The target is a Streptomyces protein containing a barstar domain, a fold named for the inhibitor of the ribonuclease barnase. The site combines its N-terminal segment, a short strand and the faces of neighboring helices, with hydrophobic side chains set among polar and charged ones.

Target sequence: MTRTTDWIRPLAEAPAAAKEVSGARSRTRQDLFTEWSAALGFPGHFGRNWDAFTDCLRDIAPTAVVVRDAGALLADAPQLELAVLLDVLAEAAGDDSAAPRLLLFLDDTPDRLAALNARLTKDS

The starting design is a 67-residue helical minibinder that meets the site with its second helix: ENYTLEELKQMVKEEKEKTKREFAAAREQLEKNGDLQQYAIMLILINLRFMFFMQEIKRLRRKAERQ

Modelled complex:
Amino acid sequence: MTRTTDWIRPLAEAPAAAKEVSGARSRTRQDLFTEWSAALGFPGHFGRNWDAFTDCLRDIAPTAVVVRDAGALLADAPQLELAVLLDVLAEAAGDDSAAPRLLLFLDDTPDRLAALNARLTKDS
Amino acid sequence: ENYTLEELKQMVKEEKEKTKREFAAAREQLEKNGDLQQYAIMLILINLRFMFFMQEIKRLRRKAERQ
Repeated sequence: MTRTTDWIRPLAEAPAAAKEVSGARSRTRQDLFTEWSAALGFPGHFGRNWDAFTDCLRDIAPTAVVVRDAGALLADAPQLELAVLLDVLAEAAGDDSAAPRLLLFLDDTPDRLAALNARLTKDS
Repeated sequence: ENYTLEELKQMVKEEKEKTKREFAAAREQLEKNGDLQQYAIMLILINLRFMFFMQEIKRLRRKAERQ
């Protein structure tokens, strides 16, 4: 079954109650785990690996997350990790496009969002 | 999930055509409203959706080749 992308929505649609995370403080995997666990309220014993991150996302209530400086997400990490993050978030959002359990809103300049997109794609 | 290689090739062809239409729609929206940020996000979504699709196709192709 192919994952959907209906859980990434226009920034203007972000609810006032959305959680905020900083892409600028999420440049490495460990920095991302610190920033996102604090913002999303993960338990203090959170294991700080992708499997544990996935489990915590599954256990929280449905939520909306605004990523400020989104172009900086995992910019100091291996390129593969950005794809891993997005795959994990897609799993957390679930298969019901009418009622995703996670909504994501990407905030950055058009140029930095284009650079983020380039990191996701390879011409091969 | 037992697709033939020919069925997988057809699925990829159809998905590429869908992706081309999505890019065209994104450009059309940009021309109407001038919203460069929204356009950049739409391109991310289109590429991400295609990446997820190709990941699944690669899994299915490896399965078909083992059979």

Every structure and change in binding described here is a computed prediction, with nothing measured. Each variant is built on, and compared with, the best design so far, which we call the baseline.

## Variant 1: E15M

Glu15 sits on the binder's first helix and has no steady contact with the target. When E15M is introduced, predicted binding is essentially unchanged. The methionine finds no partner either, which may explain the indifference, and the starting design stays the baseline.

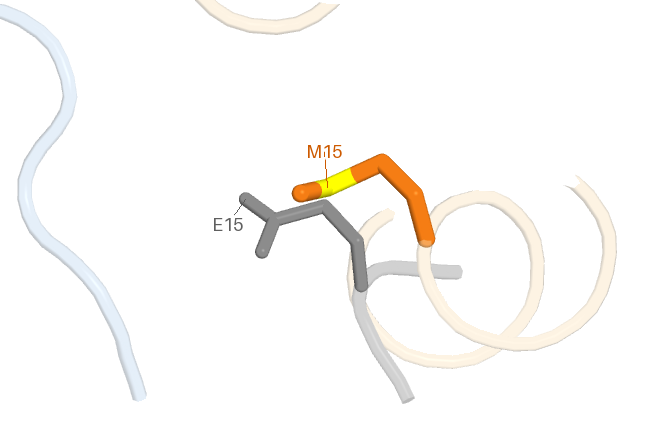
E15M, with the old side chain in gray and the new in orange; target residues, blue in these close-ups, are too distant to appear here. Each close-up shows one of several predicted models, with close polar atoms joined by dashes; the text goes by what most predictions agree on, which may be fewer bonds.

## Variant 2: L48S

The binder's Leu48, on the second helix, rests against the target's Thr5 and Leu86. Relative to the baseline, L48S seems to strongly disfavor complex formation, and no reliable bound arrangement is predicted. Small, polar serine probably cannot cover the surface that leucine buries.

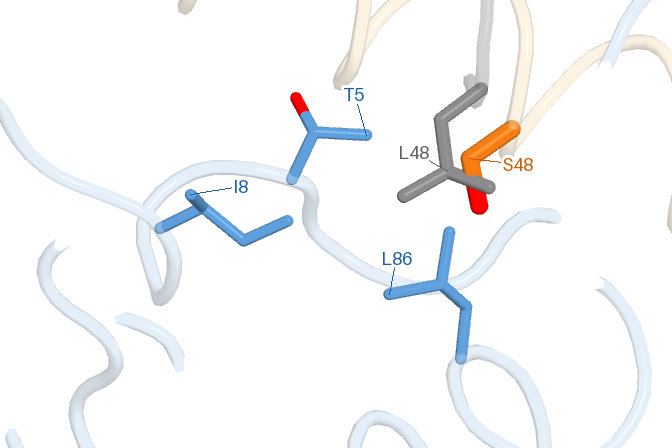
L48S with target residues Thr5, Ile8 and Leu86.

## Variant 3: L36W and L48S

Here L48S is paired with tryptophan in place of binder Leu36, which lies against the target's Pro110. We'd expect binding to be much weaker than the baseline's. The binder cannot be placed with confidence, but since L48S does that alone, we learn little about tryptophan.

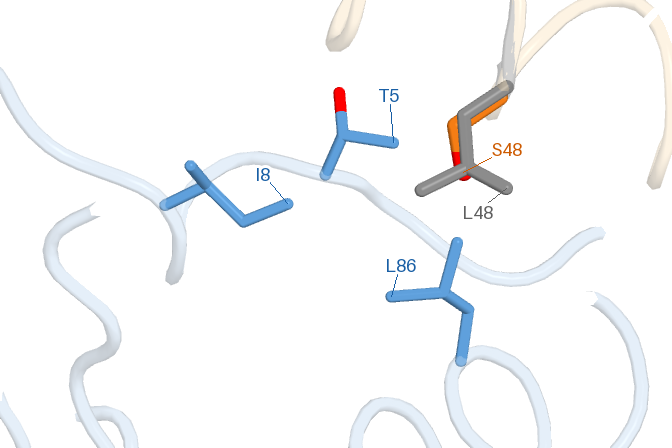
L48S, overlaid on the earlier design's pose, with target Thr5, Ile8 and Leu86.

## Variant 4: Q37N

The binder's Gln37 hydrogen-bonds to the target's Asp107 and to the backbone of Asp108. On shortening it to asparagine, predicted binding deteriorates. Asn37 keeps the backbone bond but loses Asp107, plausibly because its amide has less reach. A new contact between binder Met51 and target Ala83 does not appear to compensate.

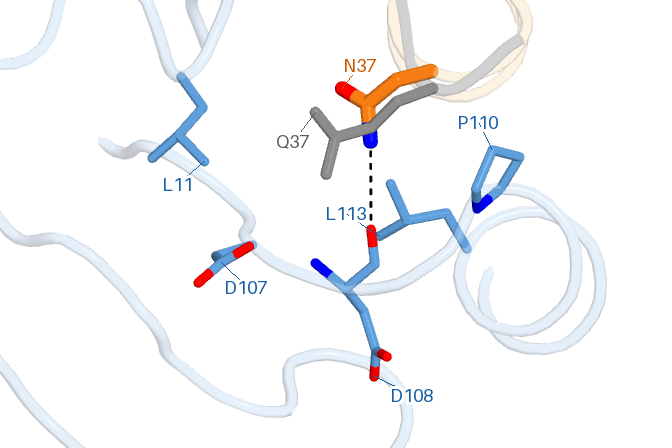
Q37N with nearby target residues, including Asp107 and Asp108.

## Variant 5: A40D

The binder's Ala40 tucks against the target's Leu113. With A40D, the modelled association seems to deteriorate sharply, leaving no dependable pose. A likely reason is the cost of stripping water from a carboxylate to press it against a hydrophobic side chain.

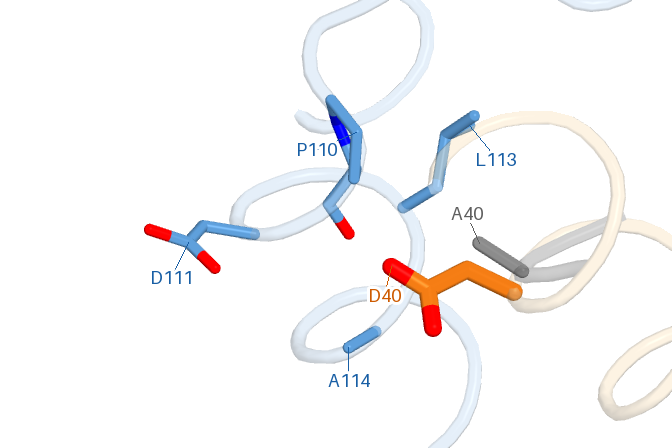
A40D, overlaid on the earlier design's pose, with target Pro110, Asp111, Leu113 and Ala114.

## Variant 6: I44T

One helical turn along, binder Ile44 contacts the target's Leu113 and Asn117. When I44T enters the baseline, predicted binding is greatly weakened, and the complex becomes uncertain. Threonine keeps isoleucine's branching but is smaller and carries a hydroxyl, suggesting that this spot needs nonpolar bulk.

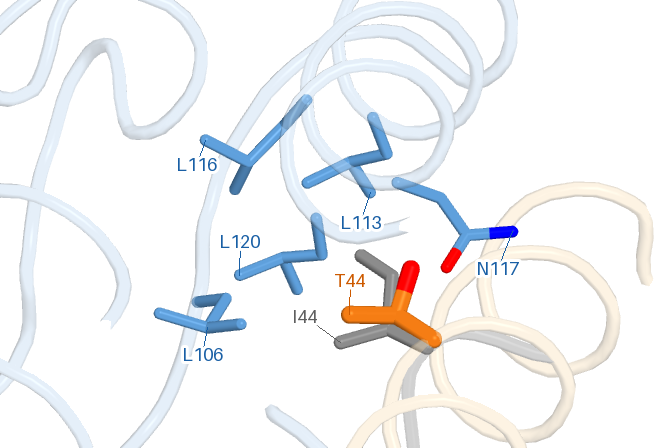
I44T, overlaid on the earlier design's pose, with target residues including Leu106, Leu113 and Asn117.

## Variant 7: L48M and F53T

These mutations replace binder Leu48, against target Thr5 and Leu86, and binder Phe53, which only grazes target Thr2. Together they are predicted to strongly disfavor complex formation, with no trustworthy pose to inspect. Flexible methionine may fit less well than leucine, or threonine may destabilize the helix; the effects cannot be separated.

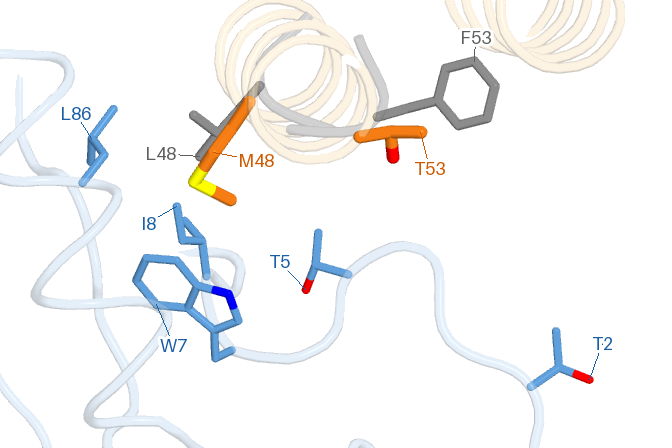
L48M and F53T with target Thr2, Thr5, Trp7, Ile8 and Leu86.

## Variant 8: I41V and L43Y

Binder Ile41 leans on the target's Leu113, while binder Leu43 just brushes its Asn117. For this pair, we'd expect far weaker binding than the baseline's. No convincing complex emerges. Valine might leave a gap and tyrosine might crowd the interface edge, but neither is tested alone.

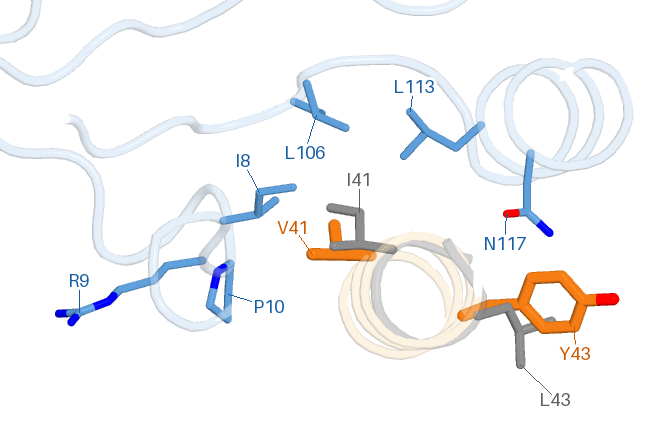
I41V and L43Y with target residues including Ile8, Leu106, Leu113 and Asn117.

## Variant 9: L36E

Leu36, near the start of the binder's second helix, touches the target's Pro110. With glutamate in its place, predicted binding improves. Glu36 still lies against Pro110, so the contacts do not explain the gain. Perhaps a charged tip suits this edge position, reaching water while the side chain's carbons meet the proline. L36E is carried forward into the new baseline.

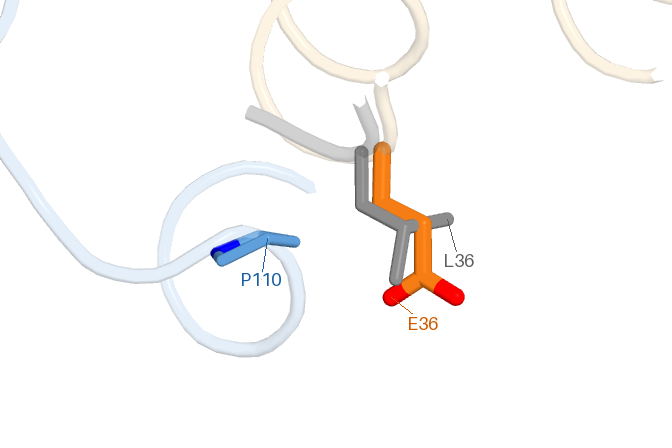
L36E beside target Pro110.

## Variant 10: I44N and F52Y

Binder Ile44 meets target Leu113 and Asn117, and binder Phe52 nestles among target Arg3, Thr5, Asp87 and Ala90. With both mutated, the modelled association seems to deteriorate severely, and the binder has no well-defined placement. Polar asparagine could be enough to explain this, as I44T suggests, so the effect of tyrosine's extra hydroxyl remains unknown.

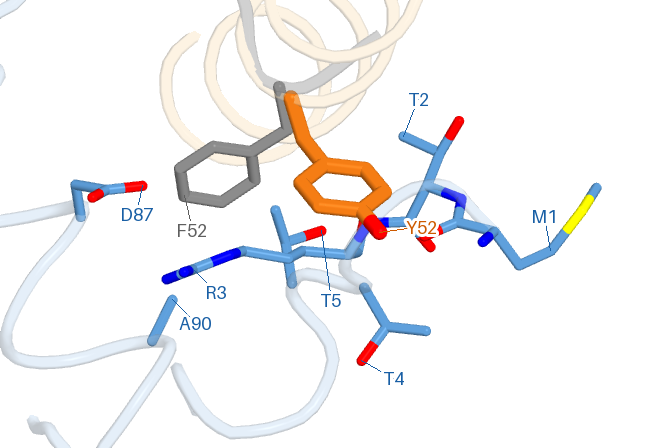
F52Y, overlaid on the earlier design's pose, with target residues including Arg3, Thr5, Asp87 and Ala90.

## Variant 11: E15M

Binder Glu15 still lacks a steady target contact in the baseline carrying L36E. When E15M is introduced here, predicted binding is greatly weakened. Met15 makes no lasting contact, while binder Ile41 loses its packing against target Leu113. The contacts do not explain how a mutation away from the interface causes this, or why variant 1 differs.

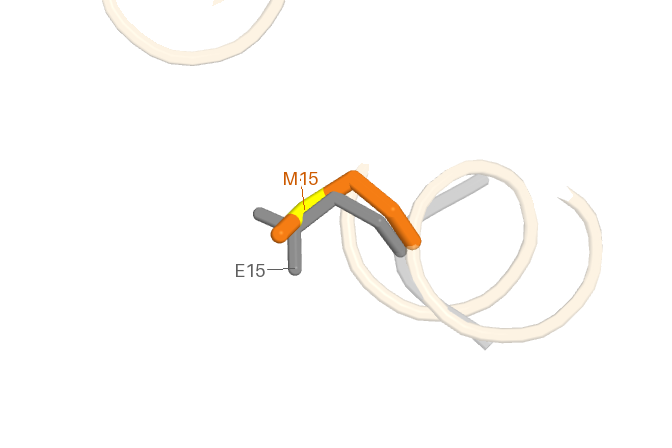
E15M, with no target residue near enough to draw.

## Variant 12: L30A and L45A

Leu30, on the binder's first helix, has no steady target contact, whereas Leu45, on its second, touches the target's Ile8. Relative to the baseline, changing both to alanine seems to favor formation of the modelled complex.

Ala45 keeps the Ile8 contact, and its backbone hydrogen-bonds to target Thr5. Binder Ile44 also gains target Leu106, and binder Leu48 gains target Trp7. A smaller residue at 45 may let the helix settle more snugly, though L30A could contribute. Both mutations join L36E in the baseline.

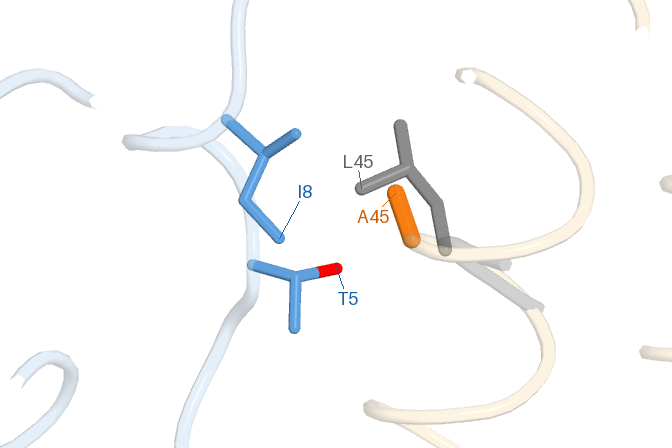
L45A with target Thr5 and Ile8.

## Variant 13: L48Q

Binder Leu48 now touches the target's Thr5, Trp7 and Leu86. For L48Q, we'd expect weaker binding than the baseline's. Gln48 retains only Leu86, binder Ala45 loses its bond to target Thr5, and binder Phe52 loses target Thr5 and Ala90. Binder Ile44 and Met51 pick up target Leu116 and Thr121, respectively. As with serine, a polar side chain seems poorly suited to this hydrophobic patch.

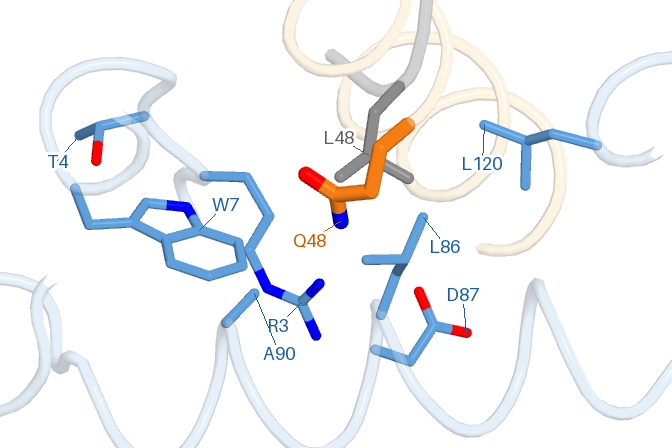
L48Q with target residues including Trp7, Leu86 and Ala90.

## Variant 14: Q37F and F52S

This variant replaces binder Gln37, which bonds to target Asp107 and Asp108, and binder Phe52, which sits among target Arg3, Thr5, Asp87 and Ala90. Predicted binding deteriorates sharply, and no pose is credible. Phenylalanine cannot make glutamine's side-chain hydrogen bonds, and serine cannot fill an aromatic ring's space, so either mutation could be responsible.

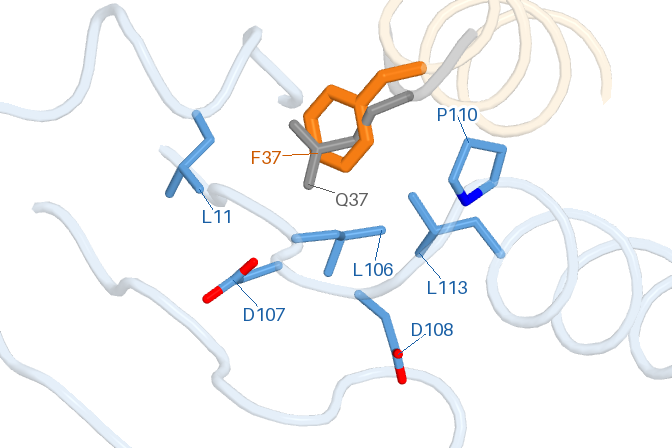
Q37F with target residues including Asp107, Asp108 and Pro110.

## Variant 15: L5F and E15M

Neither Leu5 nor Glu15, both on the binder's first helix, steadily touches the target. With L5F and E15M, the predicted association seems to hold. Neither new side chain engages the target. Binder Met11 and Phe53 gain contact with target Met1, but touching a probably mobile chain end may be worth little. The baseline stays.

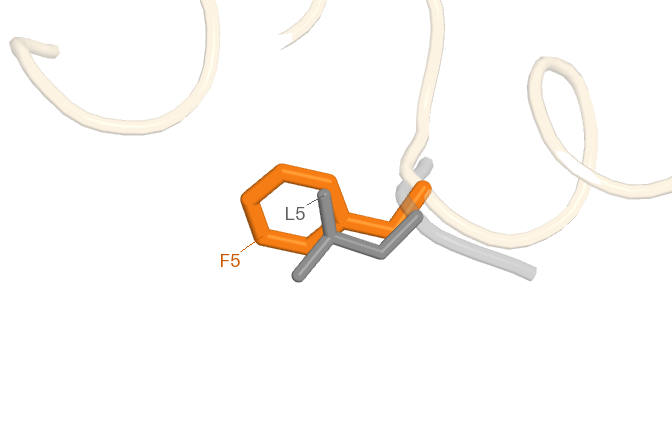
L5F, with no target residue within drawing range.

## Variant 16: A45Q and Q55N

Binder Ala45 contacts target Thr5 and Ile8, while binder Gln55 skims target Asp87. When both mutations are introduced, predicted binding is essentially unchanged, and neither is kept.

Gln45 retains the backbone bond to Thr5, packs against it and hydrogen-bonds to Ile8's backbone; Asn55 has no steady partner. Binder Ile41 gains target Ile8, Arg9 and Pro10. Meanwhile, binder Gln37, Ile44 and Leu48 lose target Asp107, Leu106 and Trp7, respectively. The gains and losses may cancel, and position 45 apparently need not be small.

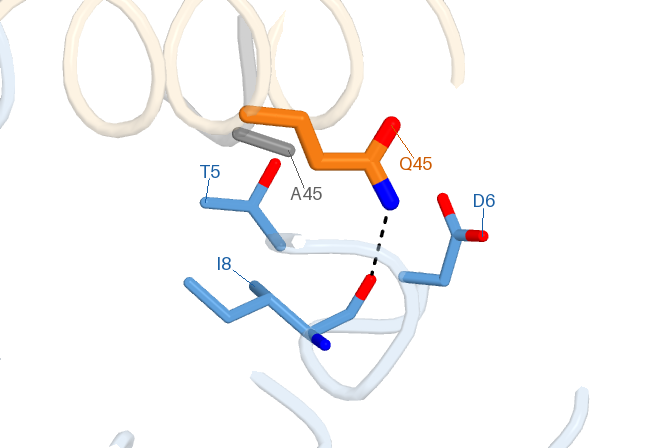
A45Q with target Thr5, Asp6 and Ile8.

## Variant 17: E15M

E15M is now tested alone on the baseline carrying L30A, L36E and L45A, where binder Glu15 remains free of steady target contacts. It seems to leave modelled complex formation unaffected and is not kept. Met15 finds no partner, while binder Met11 and Phe53 reach target Met1, showing that those contacts do not require L5F.

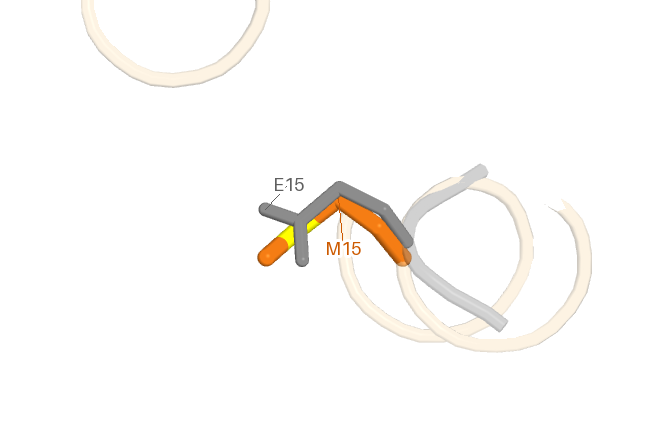
E15M, with the target too distant to be drawn.

## Variant 18: Q38D and A40L

Binder Gln38 rests on target Pro10, and binder Ala40 on target Leu113. For this variant, we'd expect binding on par with the baseline, which stays in place. Asp38 keeps Pro10, and Leu40 touches target Ala114 as well as Leu113. This suggests that the trouble with A40D lies in charge more than size.

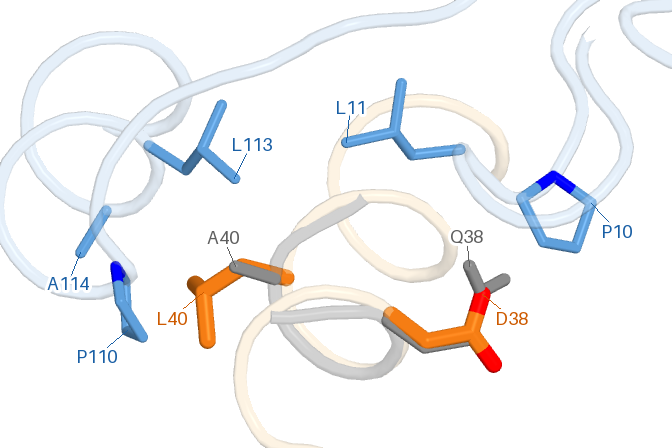
A40L and Q38D with target residues including Pro10, Leu113 and Ala114.

## Variant 19: E1F and I44V

The binder's terminal Glu1 scarcely reaches target Met1, while its Ile44 contacts target Leu106, Leu113 and Asn117. Relative to the baseline, predicted binding deteriorates. Phe1 has no steady contact, and Val44 keeps Leu106 and Asn117 but loses Leu113. Valine's missing carbon is the likelier cause, in line with I44T, although E1F cannot be excluded.

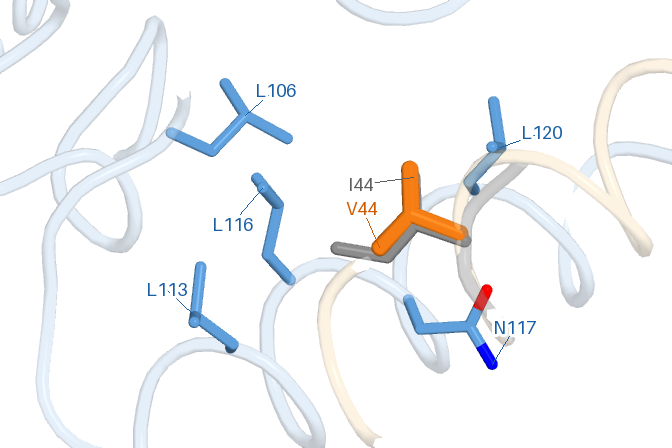
I44V with target Leu106, Leu113, Leu116, Asn117 and Leu120.

## What this target wants

The best design is variant 12, which carries L30A, L36E and L45A and is predicted to bind far better than the starting design.

Final sequence: ENYTLEELKQMVKEEKEKTKREFAAAREQAEKNGDEQQYAIMLIAINLRFMFFMQEIKRLRRKAERQ

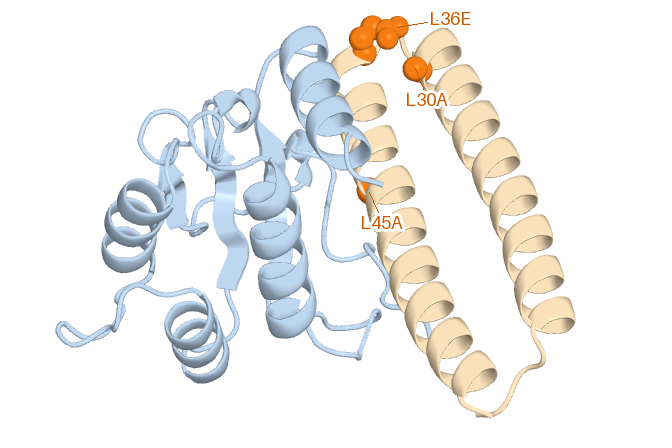
The final complex, with the target in pale blue, the binder in pale orange and the side chains changed from the start as orange spheres.

The predictions favor a helix with a hydrophobic face, built around binder Ile44 against target Leu106, Leu113 and Asn117, and binder Leu48 against target Thr5, Trp7 and Leu86. Binder Ile41, Met51 and Phe52 extend that face, although none is mutated alone. Alongside it, binder Asn47 hydrogen-bonds to target Asn117, and glutamine at binder position 37 is preferred to asparagine, probably for its reach to target Asp107.

Other binder positions offer more freedom. The predictions prefer glutamate to leucine at 36 and tolerate alanine or leucine at 40. Alanine at 45 is favored in company with L30A, and glutamine there is tolerated alongside Q55N. Methionine at 15 brings no predicted gain and, in one background, a large loss. Above all, the predictions argue against aspartate at 40 and against smaller or polar side chains at 44 and 48.